# Shaping a nanobody against a regulator of nucleoside diphosphate kinase

The target is a regulator of nucleoside diphosphate kinase from Sphingobacteriaceae, or possibly one domain of it. The site combines strands, a short helical stretch and loops, with oily side chains set among polar ones.

Target sequence: MKTEQLVITKKEYDLLLNHLKLSSRLSDFNKNKLHNELKTAKVVSKQDLPEDAIVIDALVTIRDVESKQEFTFHLVAPEQANMKLNKLSVLAPIGIALLGYTSGALVDWEMPNGVKKFEVVKVGQVAPEKNEVA

Starting nanobody, 118 residues: QVQLQESGGGLVQAGGSLRLSCAASGTIRNPFLMGWYRQAPGKERELVAGIIIFGMLYYADSVKSRFTISRDNAKNTVYLQMNSLKPEDTAVYYCAAQDSSIRPRTYWGQGTQVTVSS

A model of the two together, with the target as the first chain:
Amino acid sequence: MKTEQLVITKKEYDLLLNHLKLSSRLSDFNKNKLHNELKTAKVVSKQDLPEDAIVIDALVTIRDVESKQEFTFHLVAPEQANMKLNKLSVLAPIGIALLGYTSGALVDWEMPNGVKKFEVVKVGQVAPEKNEVA
Amino acid sequence: QVQLQESGGGLVQAGGSLRLSCAASGTIRNPFLMGWYRQAPGKERELVAGIIIFGMLYYADSVKSRFTISRDNAKNTVYLQMNSLKPEDTAVYYCAAQDSSIRPRTYWGQGTQVTVSS
């Protein structure tokens, strides 16, 4: 069911590839992981993405496997980052770690405070800012 | 109900140091950010330093390398060590805790005055 193969669009593929090539801050762990993920990634059109794929503008809930704490936040383009609104840049460590995964996935990534394992609990679309219905 | 209480502010000479503390009582579930904002007269409140999810750290460029944020989970307390203080660091410093949700709520302390004299 949940595989290591990323299923992503060209946009996300290019973003991850550029990050792999250009970032001086990737640990050896994350560099190797990202390299392997991109080597086997399946690049598809947006129409062929799973509905719960983590892409730019996704609303994500993840669970730290060790602490069992859950966190909900938006992954957004870097220029839209806003800590006050829980909007993290897709280029932040957690964003790079999660891009291309779907709900139910287990993801390992080395954060500044060590290697963390996350479960992707829920992925949604960004809701419009305007009120649709009360 | 979350309550945040700051301490450690005061008057200090330029080049000096202060350590701010923020004790949290009550429960905030899965905080997205615990940290410090500051507001100088006539300016907007700005995020100075934060501990965000998974222990990632944020520092504003103006305080990077001079300020260090840390947390003591046993005491549910967040600290801001402020070194090499400058007159432009003069502000009211607010502890903040922000929940992890799609419509986040931020809980604020009452603020502590930091004044750096030249």

All structures here are computer models, and all binding effects are predicted from them rather than measured. Numbering runs sequentially along each chain, with no antibody scheme. Each mutant is built on the working design, the best so far, and compared with it.

## Hydrophobic contacts across the three loops

Are F32L and I102F together harmful or helpful to the complex? Very harmful, the prediction says. In CDR1, binder Phe32 rests against target Phe73, Met83, Asn86 and Leu88, while Ile102 in CDR3 touches target Leu59. The mutant has no reliable pose, so either the lost ring or the added one could be responsible.

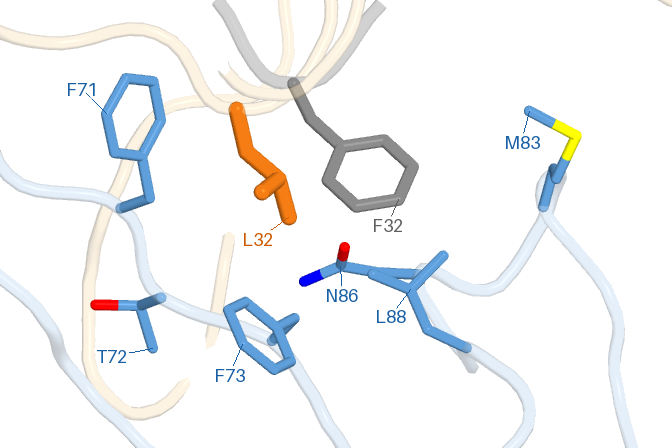
F32L near target Phe73, Met83, Asn86 and Leu88, with the old side chain gray, the new one orange and target residues blue. Each close-up shows one of several predicted models, with close polar atoms joined by dashes; the text goes by what most predictions agree on, which may be fewer bonds.

Does I102E disrupt association? No, predicted association is about the same. Glutamate lies against target Leu59 as isoleucine does, suggesting that this spot need not be hydrophobic. The starting sequence remains the working design.

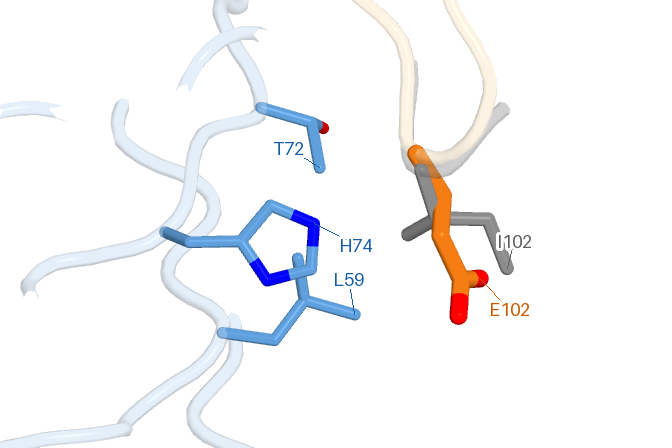
I102E beside target Leu59, Thr72 and His74.

Which should bind more strongly, the I53T and S100T mutant or the working design? The working design, by a wide predicted margin. Binder Ile53 in CDR2 contacts target Phe71 and Phe73. Binder Ser100 touches Phe71 and hydrogen-bonds to the target's Thr72 backbone. No dependable pose emerges; a hydroxyl beside the rings or an extra methyl at 100 may fit poorly.

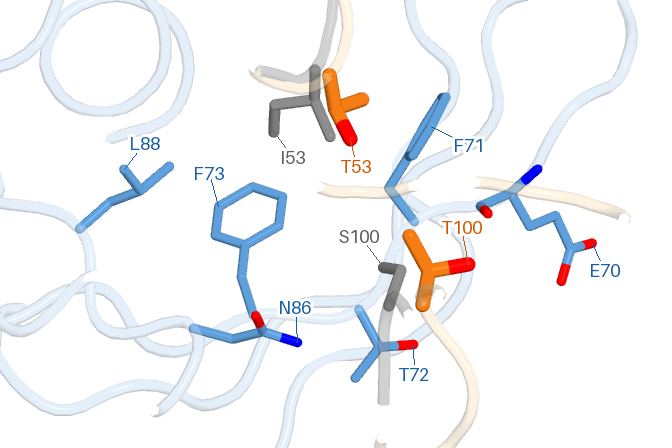
I53T and S100T laid onto the earlier pose, near target Phe71, Thr72 and Phe73.

With I52T, is binding predicted to drop? No, it stays about level. Binder Ile52 leans on target Met83, which threonine only grazes. Other contacts shift, with binder Phe32 gaining target Phe71 and binder Ile53 losing target Phe73, and these may offset each other. The substitution is not kept.

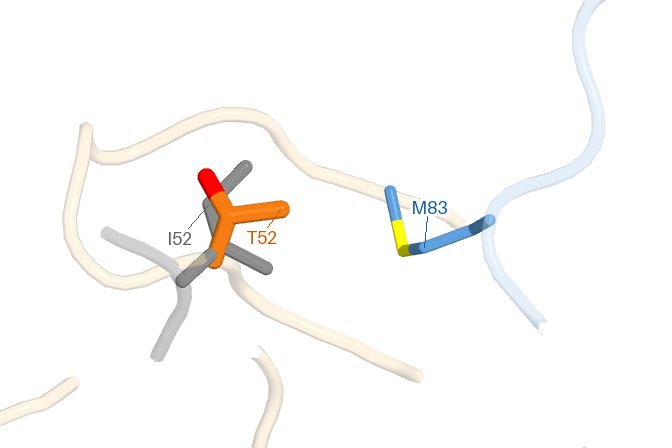
I52T next to target Met83.

Do D99E and I102H weaken the interaction? Yes, it is predicted to weaken. Binder Asp99 hydrogen-bonds through its backbone to target Asn86, and Ile102 meets target Leu59. Glutamate can make the same backbone bond, and without a trustworthy pose the contacts leave this loss unexplained.

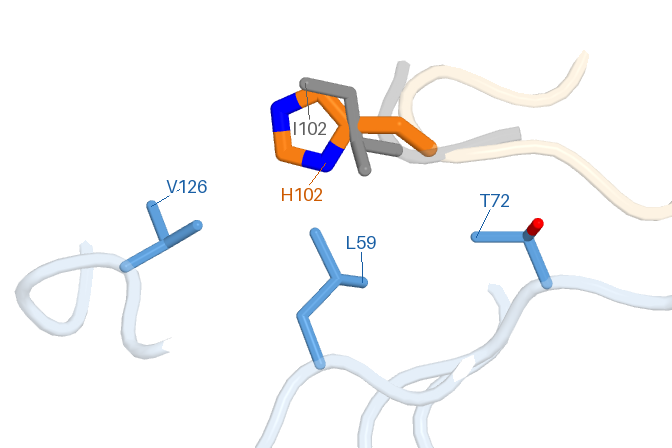
I102H near target Leu59, Thr72 and Val126.

## CDR2 and its CDR1 neighbors

Is G55K a gain, a loss or neutral? A large predicted loss. Binder Gly55 just brushes target Asn113, and the mutant finds no convincing pose. A long, positive side chain may be unwelcome near target Lys116.

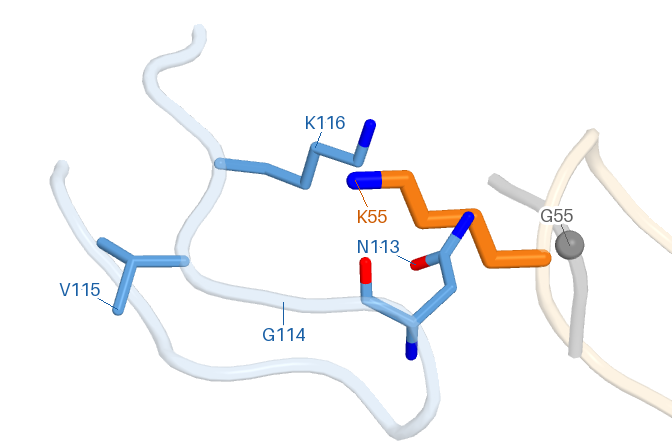
G55K laid onto the earlier pose, near target Asn113 and Lys116.

Does I53G harm or help the complex? It harms it, in the prediction. Glycine removes the side chain that meets target Phe71 and Phe73, and the pose becomes uncertain. With no accompanying substitution, this suggests that binder position 53 needs hydrophobic bulk.

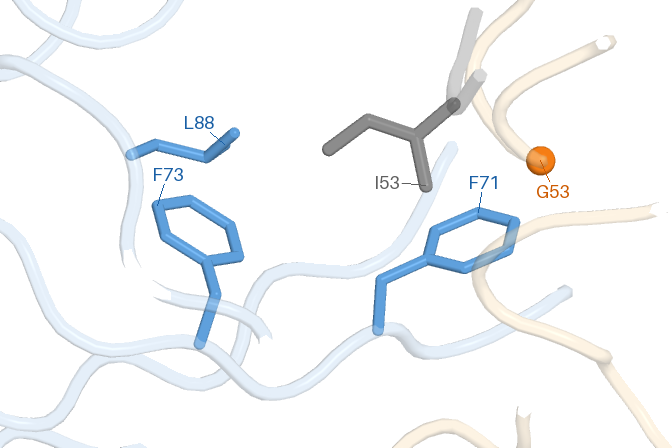
I53G beside target Phe71, Phe73 and Leu88.

Do P31L and F32Q disrupt association? Yes, predicted association falls sharply, and no reliable pose remains. Binder Pro31 only skims target Phe71 but may hold CDR1 in shape, while glutamine puts a polar group where binder Phe32 meets target Phe73, Met83 and Leu88. Either could matter.

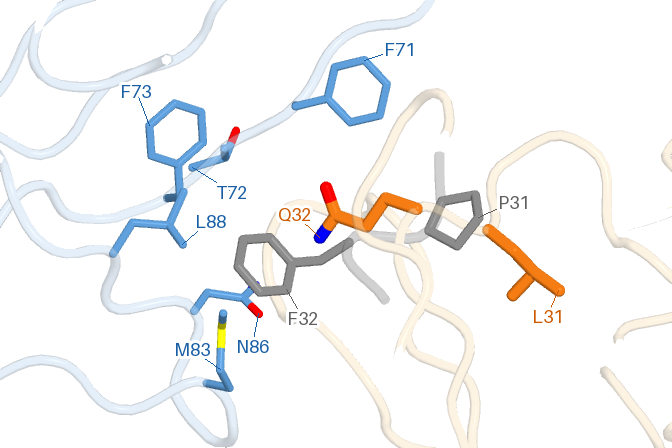
P31L and F32Q laid onto the earlier pose, near target Phe71, Phe73, Met83 and Leu88.

## The pocket by target Asp64 and its rim

How does the F54Y and Q98R mutant rank against the working design? The mutant is predicted to bind more strongly. Binder Phe54 sits in a pocket lined by target Ile62, Asp64, Phe71, Ile94 and Phe118. Tyrosine keeps most of that lining, reaches target Met111 and Lys116, and hydrogen-bonds to Asp64, though the backbone bond to target Asn113 goes.

In CDR3, Arg98 keeps glutamine's hydrogen bonds to target Asn86 and the Lys84 backbone but loses the one to Met83. Pairing a hydroxyl with Asp64 is a plausible benefit, although the credit cannot be divided. Both substitutions enter the working design.

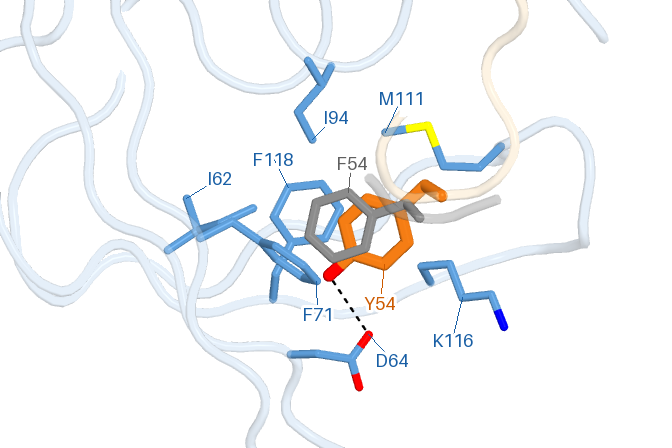
F54Y among target Ile62, Asp64, Phe71, Ile94, Met111, Lys116 and Phe118.

Suppose Y54R and I102G are introduced: is binding predicted to drop? Yes, steeply, with no settled pose. Binder Ile102 by now hardly reaches target Thr72, whereas Tyr54 fills the pocket. A charge among oily residues is a likely problem, though glycine could also loosen CDR3.

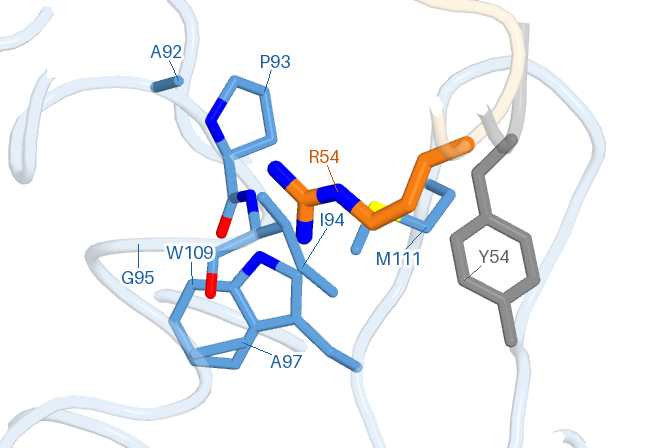
Y54R laid onto the earlier pose, near target Pro93, Ile94 and Met111.

Does G55D weaken the interaction? No, it is predicted to tighten. Binder Gly55 only grazes target Pro112, but aspartate rests on target Asn113, and neighboring binder Met56 gains target Met111. Given the lysine result, this rim seems to favor a short or negative side chain. Asp55 is carried forward.

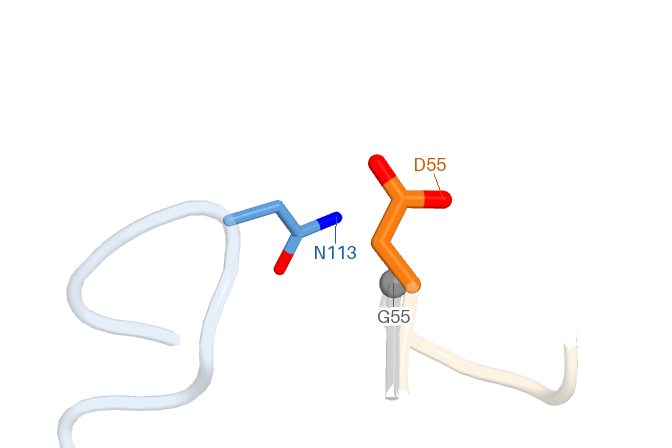
G55D against target Asn113.

## CDR3 beside target Thr72 and Asn86

Do S100A and I102E amount to a gain, a loss or neither? A predicted gain. Binder Ser100 hydrogen-bonds to the backbones of target Glu70 and Thr72, while alanine sits against target Asn86 instead. Position 102 goes from a glancing touch on Thr72 to no lasting contact.

Meanwhile, binder Asn30 trades its bond to Glu70 for bonds to the backbone and side chain of Thr72, and binder Pro31 gains target Gln69. Alanine may free that strand for CDR1, but I102E was neutral alone only in an earlier background, so neither gets sole credit. Both are kept.

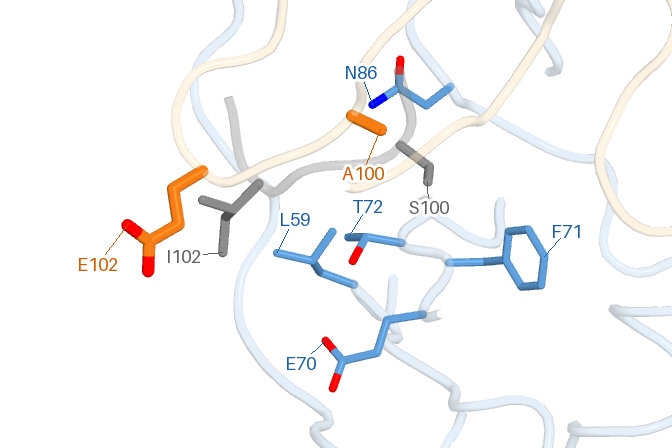
S100A and I102E near target Leu59, Glu70, Phe71, Thr72 and Asn86.

Are Y58A and A100E harmful or helpful? They are predicted to be very harmful. In CDR2, Ala58 loses tyrosine's contact with target Met83. Glu100 hydrogen-bonds to target Asn86 and forms a salt bridge with target Lys130, but binder Arg98 also ends up near that positive lysine, and binder Asn30 loses its Thr72 bonds. The new salt bridge apparently cannot pay for the rest.

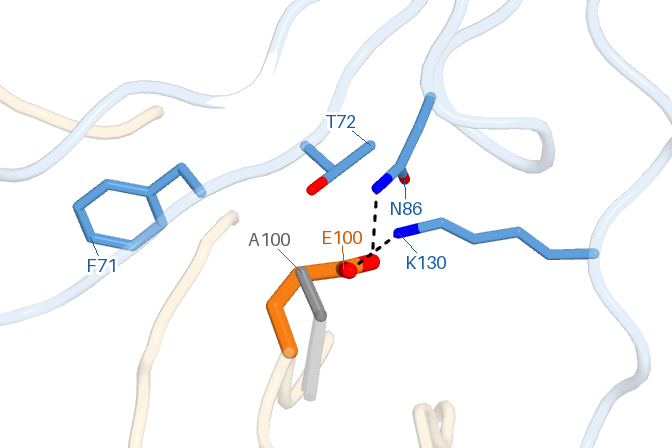
A100E near target Phe71, Thr72, Asn86 and Lys130, with the old binder laid onto the new pose.

## The pocket and the surrounding CDR2 contacts

Do the reversions Y54F and A100S disrupt association? Yes, predicted association declines. Phe54 still occupies the pocket but cannot hydrogen-bond to target Asp64. Ser100 returns to the target's Thr72 backbone, and binder Asn30 loses its bonds there. This fits the earlier explanations without separating them.

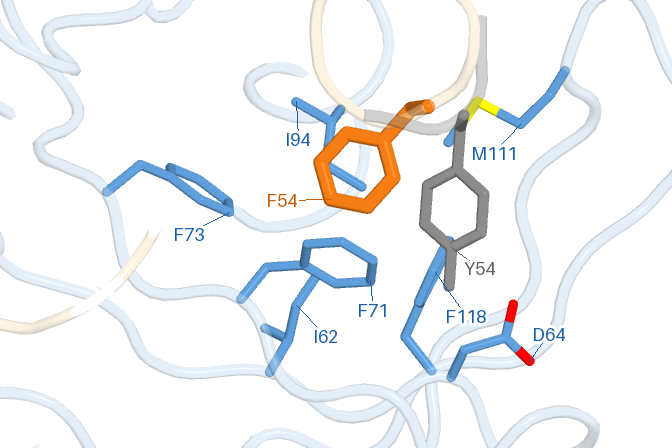
Y54F among target Ile62, Asp64, Phe71, Ile94 and Phe118.

Which ranks higher, Y54H or the working design? The working design is predicted to bind far more strongly, and the mutant has no credible pose. Histidine is smaller and more polar than tyrosine, so it probably cannot both fill the oily pocket and reach target Asp64.

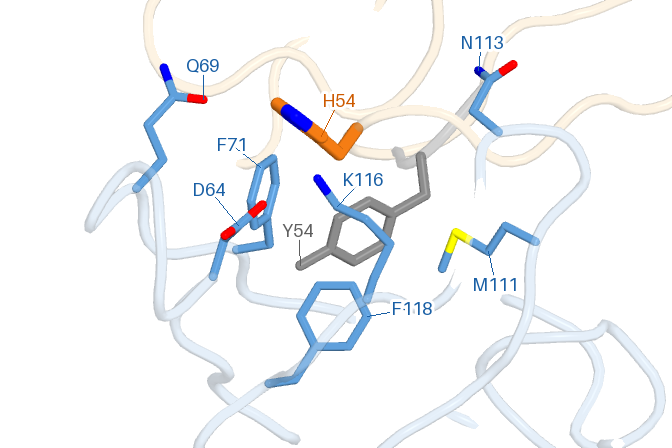
Y54H near target Asp64, Phe71, Met111 and Phe118.

With I53V and Y54M, is binding predicted to drop? Yes, by a lot. Val53 keeps target Phe71 and Phe73 but no longer reaches Ile94. Met54 keeps target Ile94, Met111 and Phe118 but loses Asp64, Phe71 and Lys116. Staying hydrophobic seems insufficient when the shapes change.

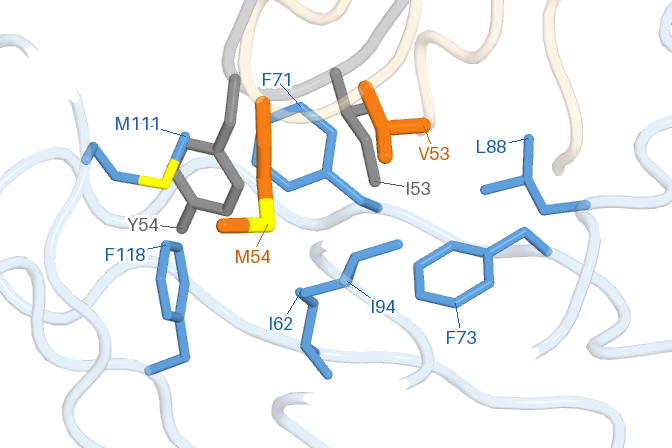
I53V and Y54M among target Phe71, Phe73, Ile94, Met111 and Phe118.

Do I52F and M56E weaken the interaction? Yes, the predicted weakening is severe, and the pose is uncertain. Binder Ile52 fits against target Met83 and Leu88, where a ring may be too large. Binder Met56 covers target Pro93, Ile94 and Pro112, a nonpolar surface likely to suit glutamate poorly. Neither is tested alone.

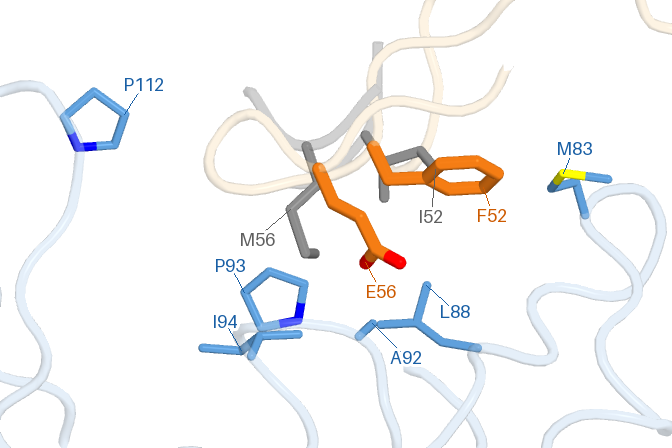
I52F and M56E near target Met83, Leu88, Pro93, Ile94 and Pro112.

## What this target wants from a binder

The best design overall carries F54Y, G55D, Q98R, S100A and I102E. It has a confidently modelled interface and is predicted to bind far better than the starting nanobody.

Final sequence: QVQLQESGGGLVQAGGSLRLSCAASGTIRNPFLMGWYRQAPGKERELVAGIIIYDMLYYADSVKSRFTISRDNAKNTVYLQMNSLKPEDTAVYYCAARDASERPRTYWGQGTQVTVSS

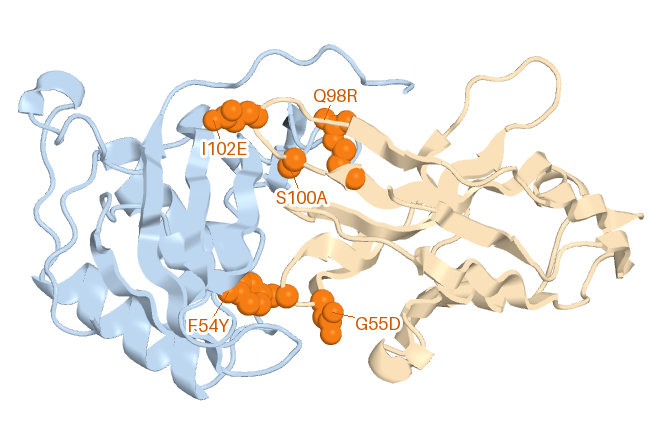
The final complex, with the target pale blue, the binder pale orange and side chains that differ from the start as orange spheres.

The predictions favor a hydrophobic center: binder Phe32 and Ile53 against the target's Phe71, Phe73 and Leu88 region, Met56 over target Pro93 and Ile94, and Tyr58 and a modestly sized residue 52 by target Met83. At binder position 54 they favor tyrosine, whose ring fills the pocket while its hydroxyl meets target Asp64.

Around the edge, they favor binder Asp55 beside target Asn113, and a small Ala100 with Asn30 bonded to target Thr72. Binder Arg98 hydrogen-bonds to target Asn86 and forms a salt bridge with target Glu129 in the final model. Position 102 tolerates glutamate and needs no steady contact.

The clearest things to avoid are glycine at 53, histidine at 54 and lysine at 55. The paired mutants also caution, less firmly, against shrinking the central side chains, putting charges on the oily patches or enlarging residue 100.